Side-chain replacements in a nanobody against a RidA family protein

Our target is a bacterial RidA family protein, with this sequence: MNPSLTPIVLSNTSKKSTFSPAVRVGDLLFISGMTAVNDEHQIVGEDIVEQARFIYQKMDKVLRAAGLGFDSVIETHEYVTTLKDYDKTAEVRREVFNNGPYPAATGVQVAGLVRPGALIEISAIAYAGAEKGLAIAG

Here is the starting nanobody, numbered sequentially rather than by an antibody scheme: EVQLVESGGGVVQPGRSLRLSCAASGFDFSVFIMHWVRQAPGKGLEWIGNIKLFGQTDYNPSLKSLVTISRDDSTNTLYLQMNSLRAEDTAIYYCARYPQVAEILDYWGKGTLVTVSS

A model of the two together, with the target as the first chain:
Amino acid sequence: MNPSLTPIVLSNTSKKSTFSPAVRVGDLLFISGMTAVNDEHQIVGEDIVEQARFIYQKMDKVLRAAGLGFDSVIETHEYVTTLKDYDKTAEVRREVFNNGPYPAATGVQVAGLVRPGALIEISAIAYAGAEKGLAIAG
Amino acid sequence: EVQLVESGGGVVQPGRSLRLSCAASGFDFSVFIMHWVRQAPGKGLEWIGNIKLFGQTDYNPSLKSLVTISRDDSTNTLYLQMNSLRAEDTAIYYCARYPQVAEILDYWGKGTLVTVSS
């Protein structure tokens, strides 16, 4: 049986957008990269930590629209324009992932992000079967 | 400008409950960890607790059974519910903002006085 692609649609999704907030393929959910931009197209958060908190608040809405939660997230990718205070975003991850277990992660500095004012962009992959069963080796 | 305004204080009898509010303005309230702190007459500051992303809370262990912190991000309001009040709970109660980058409480309200007296 071949899984079909199912776009996740949010109530505020623009019809002009050229990407979905997320796409579900079988048990996998691919969550588009997000910056800390609100519905009024303004950056929320003066520093990278506040921006990360807002991004995860947005990701929560995408996960819930797919019937999932952060317990289903198996990988995150974080793209930052500065390493200043990036280490302090770890506390946001402790809050989001409820002090663990944590998804696999990549964090890298990039030359720039598309959204002016964005300090961090986060994408993720979730797996529908992972809740409470996600194992951390070691 | 960042403003935090506490309300709901007053004189209350021992054993009763009281809910304090903190109205926030001038910043993106939802992305900040918020704290409650109190200062009894002639004493130093005593941390009560905080509230974090998705409603997660940490409490002073000595107060954990007596207090509940909540927030309503749609109204930019922080709450402190206090139960079974005692005379030693008489204090000025402050709300404060915690920017994690700075790792200090950078903006405080002026406080609201709670007096527990029979």

Every structure and binding outcome we look at is a computer prediction, and none is a measurement.

1. We begin with Q56Y in the binder's CDR2, where the glutamine lies against target E95 and hydrogen-bonds to its backbone. Here's the takeaway for Q56Y: predicted binding improves greatly. The tyrosine gives up that bond but rests on both E95 and the target's loop residue N98, while binder Q100 trades contact with target E91 for a hydrogen bond to E95. The longer reach toward N98 probably helps. This becomes the parent sequence, the best so far, on which we build.

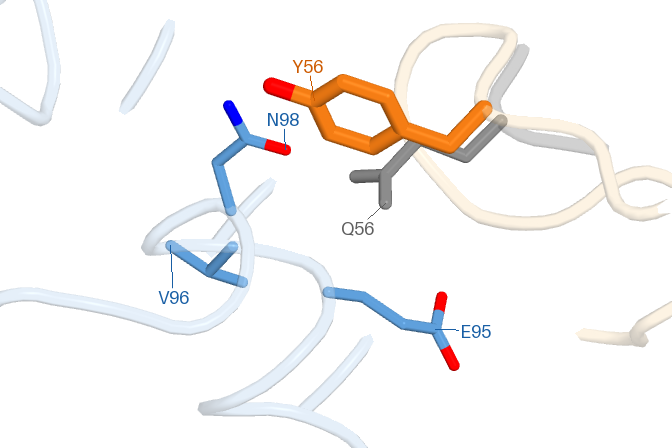
Q56Y beside target E95, V96 and N98, with the old side chain gray, the new one orange and target residues blue. In every panel, a dashed line is a polar contact in that particular model; the text follows the consensus of the predictions, so the two can differ.

2. Next we combine D28I in CDR1 with Q100H and E103A in CDR3. In the parent sequence, D28 touches target V44, Q100 touches target V49 and hydrogen-bonds to R53 and E95, and E103 grazes target K88. Once these replacements are made, the modelled interaction is undermined. I28 still meets V44, and A103 has no lasting contact. H100 lies against V49, R53 and E91 and keeps the bond to R53, but loses the one to E95. That loss may matter, though we cannot separate the three changes.

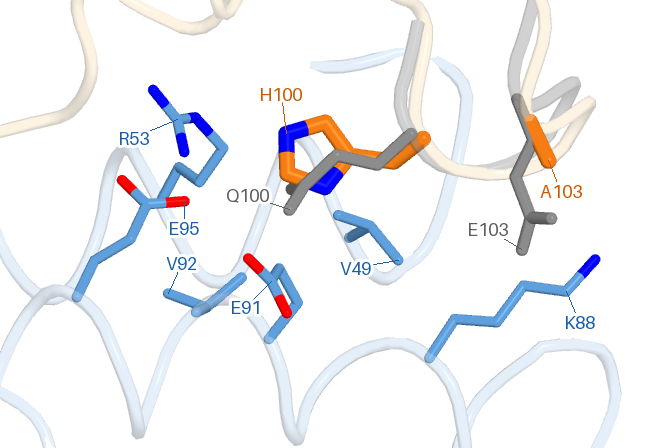
Q100H and E103A with target V49, R53, K88, E91 and E95.

3. Now take V31T, F54V and Q100I, one in each binding loop. Binder V31 sits against target E50, R53 and F54; the binder's own F54 covers target Q57, D60, F70 and V96; and Q100 bonds to target R53 and E95. Given these replacements, predicted binding drops sharply. No reliable bound arrangement emerges, so we have no new contacts to read. Shrinking the aromatic ring and removing the glutamine's hydrogen-bonding group are both plausible costs.

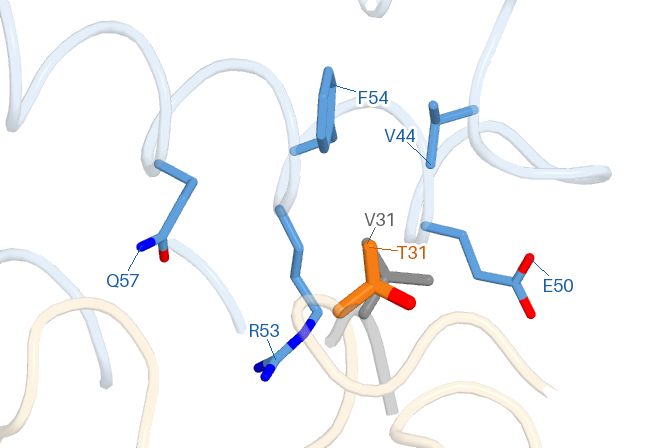
V31T among target V44, E50, R53, F54 and Q57.

4. This design carries F32Y in CDR1, with K52R and L53Q in CDR2. F32 touches target E50, K52 touches target E95, and L53 nestles against target R53, Q57 and E95, with its backbone bonded to E95. According to the prediction, the trio makes the binder much worse at holding the target. Its position on the target is uncertain. A polar amide may be a poor substitute for leucine, but any of the three could be responsible.

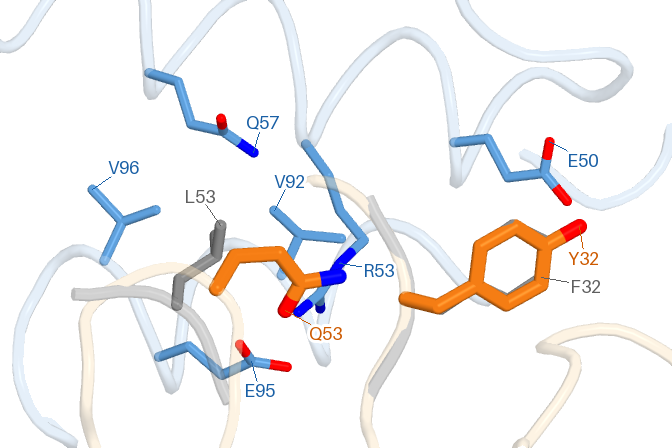
L53Q and F32Y, laid onto the parent's pose, near target E50, R53, Q57 and E95.

5. Here we make L53I alone, changing the shape of the side chain that meets target R53, Q57 and E95. The L53I variant's engagement with the target is predicted to fade. Isoleucine retains only R53, and the backbone bond to E95 disappears. Binder Q100 also loses its bond to E95 and touches target E91 instead. The two side chains are similar in size and hydrophobicity, so branching next to the backbone probably fits less well against these target helices.

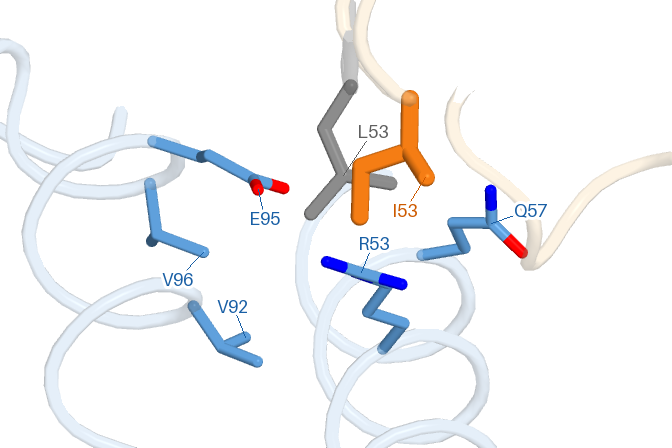
L53I with target R53, Q57, V92, E95 and V96.

6. Consider V31N, K52E and L53Y together. V31 contacts target E50, R53 and F54, K52 leans on target E95, and L53 spans target R53, Q57 and E95. Here's the takeaway for this set: computed binding deteriorates severely. We get no dependable structure of the complex. Chemistry suggests that a glutamate could repel E95 and a tyrosine could crowd the leucine's space, but neither idea is tested alone.

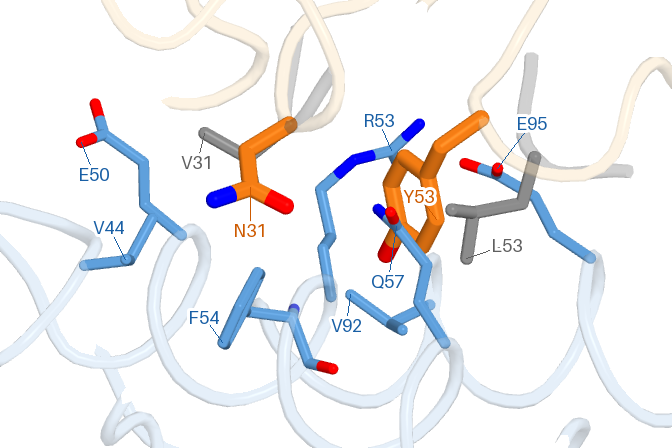
L53Y and V31N, superimposed on the parent's pose, with target E50, R53, F54, Q57 and E95.

7. We turn to D28E and Y56K. The aspartate touches target V44, and the tyrosine rests on target E95 and N98. Once the pair is in place, the predicted interaction is strengthened. E28 stays on V44, while K56 hydrogen-bonds to N98 and to the backbone of E95. Binder Q100 gains packing against target R53 as V31 loses it, and binder F54 leaves target V96. A long, positive hydrogen-bond donor plausibly suits this spot beside an acidic residue, although D28E may contribute. Both replacements enter the parent sequence.

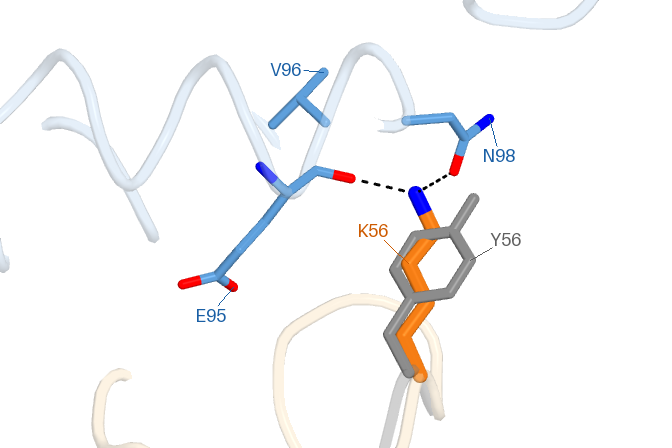
Y56K next to target E95, V96 and N98.

8. Now come K56R and, in CDR3, P99S and Q100S. K56 bonds to target E95 and N98, P99 has no stable partner, and Q100 touches target V49 and R53 while bonding to R53 and E95. Given these three, predicted binding rises. R56 bonds to the backbones of target E95 and V96 and lies along E95 and N98. S100 keeps V49 and bonds to target R53 and E91, while S99 still has no stable contact. Binder I33 now reaches E91 and E95, and V31 regains its packing on R53. Arginine's branched donor group and the smaller serine may allow a closer fit, but the credit belongs to the set. We carry all three into the parent sequence.

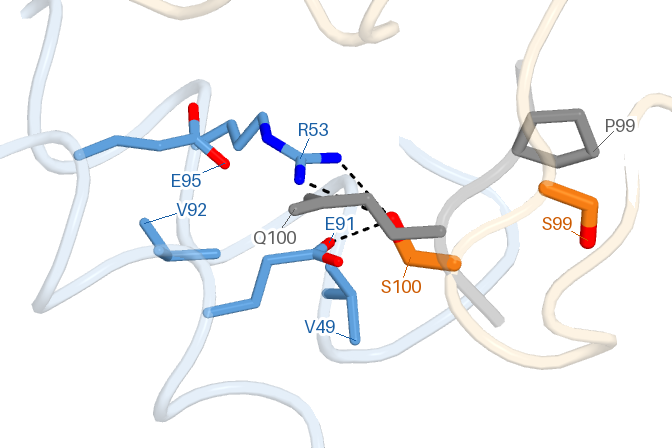
Q100S and P99S with target V49, R53, E91, V92 and E95.

9. Our next design has S30Y and I33K in CDR1, plus S100H. The backbone of S30 bonds to target Q57, I33 lies against target R53, E91 and E95, and S100 bonds to R53 and E91. According to the prediction, this makes the binder worse at holding the target. Y30 adds contact with target V44 and F54, K33 forms a salt bridge with E91, and H100 touches E91 but bonds only to R53. Perhaps these gains fail to repay the loss of the isoleucine's packing and the serine's bond to E91.

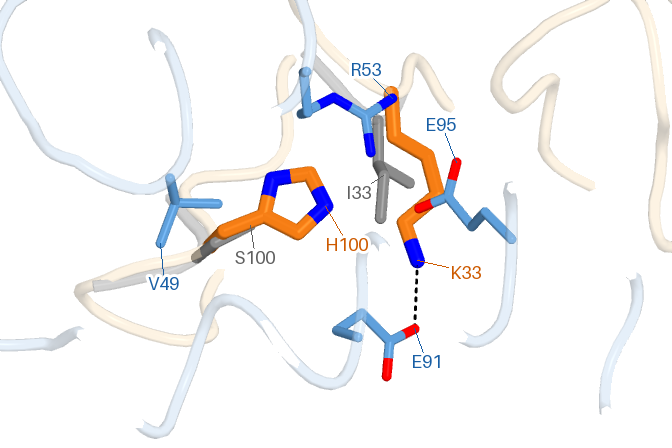
S100H and I33K facing target V49, R53, E91 and E95.

10. Let's look at S30G, L53F and E103D. S30 makes its backbone bond to target Q57, L53 meets target R53, Q57 and E95, and E103 only brushes target K88. This variant's engagement is expected to fade markedly. Yet G30 keeps its bond, and F53 keeps the leucine's contacts and adds target V92. D103 has no steady partner, and binder I33 loses target E91 and E95. The contacts hardly explain so large a fall, though the bulkier ring may disturb neighbouring packing.

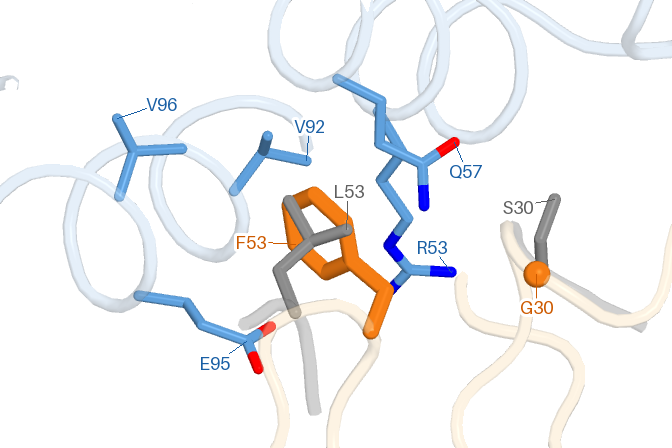
L53F and S30G alongside target R53, Q57, V92, E95 and V96.

11. With L53E alone, we replace the leucine lying against target R53, Q57 and E95 with an acid. Here's the takeaway for L53E: predicted binding deteriorates greatly. The binder can no longer be placed with confidence. You might imagine a salt bridge to R53, but E95 is also close, and burying a charge where a hydrophobic side chain sat is probably costly.

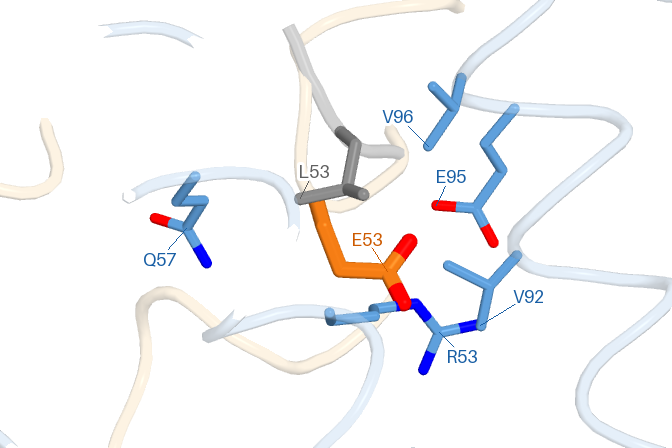
L53E, laid onto the parent's pose, among target R53, Q57, V92, E95 and V96.

12. I33V trims one carbon from the CDR1 side chain that touches target R53, E91 and E95. Once it is made, the modelled interaction is preserved at about the level of the parent sequence. Valine only skims those same residues, which suggests that close packing here is not essential. The parent sequence keeps I33.

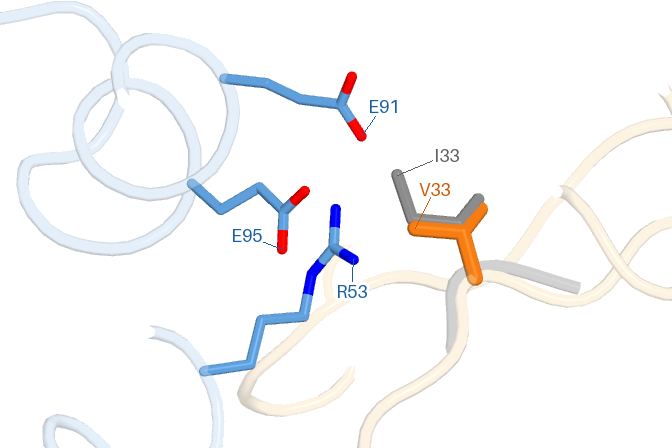
I33V with target R53, E91 and E95.

13. Now we pair V31H with V101W. V31 sits against target E50, R53 and F54, while V101, in CDR3, touches target D47 and D85 and makes a backbone bond to K88. Given both replacements, computed binding drops steeply. There is no trustworthy pose to inspect. Either ring could be too large for a valine's place, and we cannot tell which matters more.

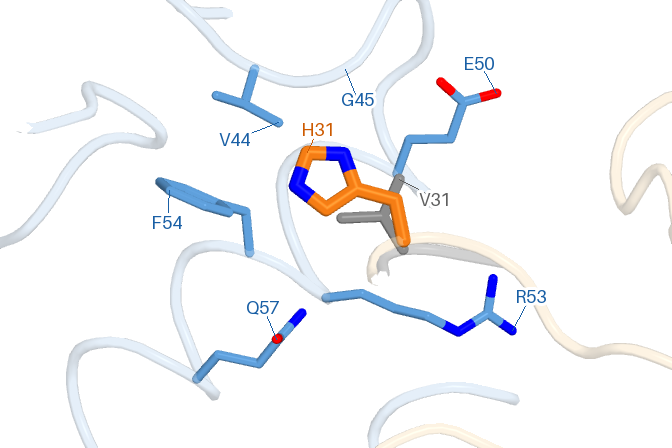
V31H, superimposed on the parent's pose, near target V44, E50, R53 and F54.

14. V31W changes only the valine that meets target E50, R53 and F54 and bonds through its backbone to R53. According to the prediction, it makes the binder far worse at holding the target. Tryptophan keeps that bond, still touches E50 and F54, and spreads onto target V44 and G45. However, its packing against R53 is gone, and binder E28 loses V44. The likely lesson is that this site suits a compact side chain.

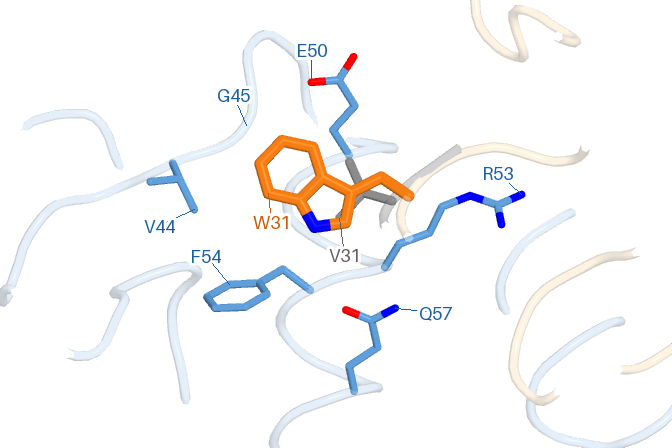
V31W with target V44, G45, E50, R53 and F54.

15. Here we introduce two charges, I33D and V101K. I33 contacts target R53, E91 and E95, and V101 contacts target D47 and D85, with its backbone bonded to K88. This variant's predicted engagement fades. D33 forms a salt bridge with R53 but sits close to the like-charged E95, and binder E103 similarly nears target E91. K101 retains only D85. Repulsion and the lost backbone bond may together outweigh the new salt bridge.

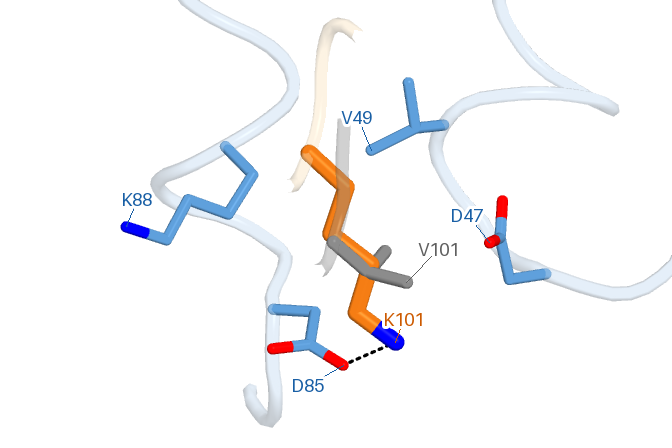
V101K beside target D47, V49, D85 and K88.

16. E28V removes the charge from the CDR1 residue that touches V44 in a target loop. Here's the takeaway for E28V: predicted binding holds steady. Valine touches V44 too, so this contact seems not to depend on charge. The parent sequence keeps E28.

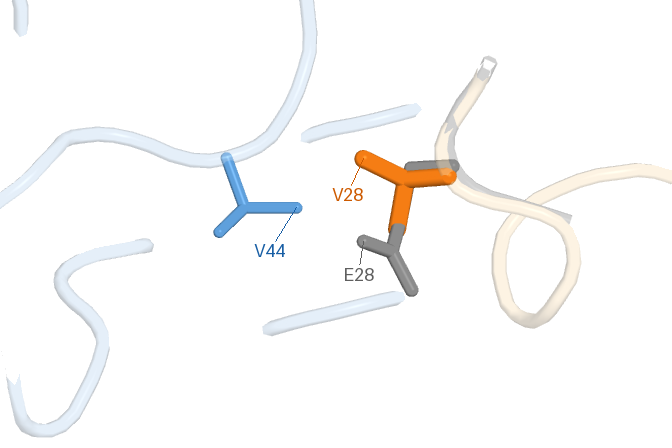
E28V next to target V44.

The best overall is design 8, which carries D28E, Q56R, P99S and Q100S relative to the start and is predicted to bind far better, with a confidently modelled interface. Here is its sequence: EVQLVESGGGVVQPGRSLRLSCAASGFEFSVFIMHWVRQAPGKGLEWIGNIKLFGRTDYNPSLKSLVTISRDDSTNTLYLQMNSLRAEDTAIYYCARYSSVAEILDYWGKGTLVTVSS

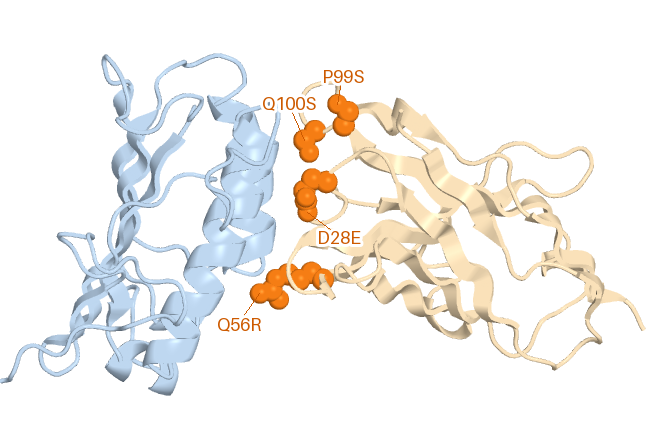
The whole final complex, with the target pale blue, the binder pale orange and side chains that differ from the start as orange spheres.

So what does this target want from a binder? The predictions favor two closely fitted hydrophobic side chains on its helices: valine at binder position 31, against target E50, R53 and F54, and leucine at 53, against target R53, Q57 and E95. Both also make backbone hydrogen bonds. At binder position 56, they favor a long side chain that reaches target N98, and the best design has an arginine that also bonds to the backbone of target E95 and V96.

Around these, the favored binder has F54 covering target F70 and V96, a small polar S100 bonding to target R53 and E91, and V101 against target D47 and D85, although none of these positions is tested alone. Binder positions 28 and 33 each accept valine with little predicted change.

The predictions argue against bulk at binder position 31, and against an acid or even isoleucine at 53. With less certainty, because other replacements come along, they also disfavor aromatic rings at 53, either charge at 33, and histidine at 100. On this surface, where target R53 lies near E91 and E95, they favor a good fit and well-placed hydrogen bonds over added bulk or an extra salt bridge.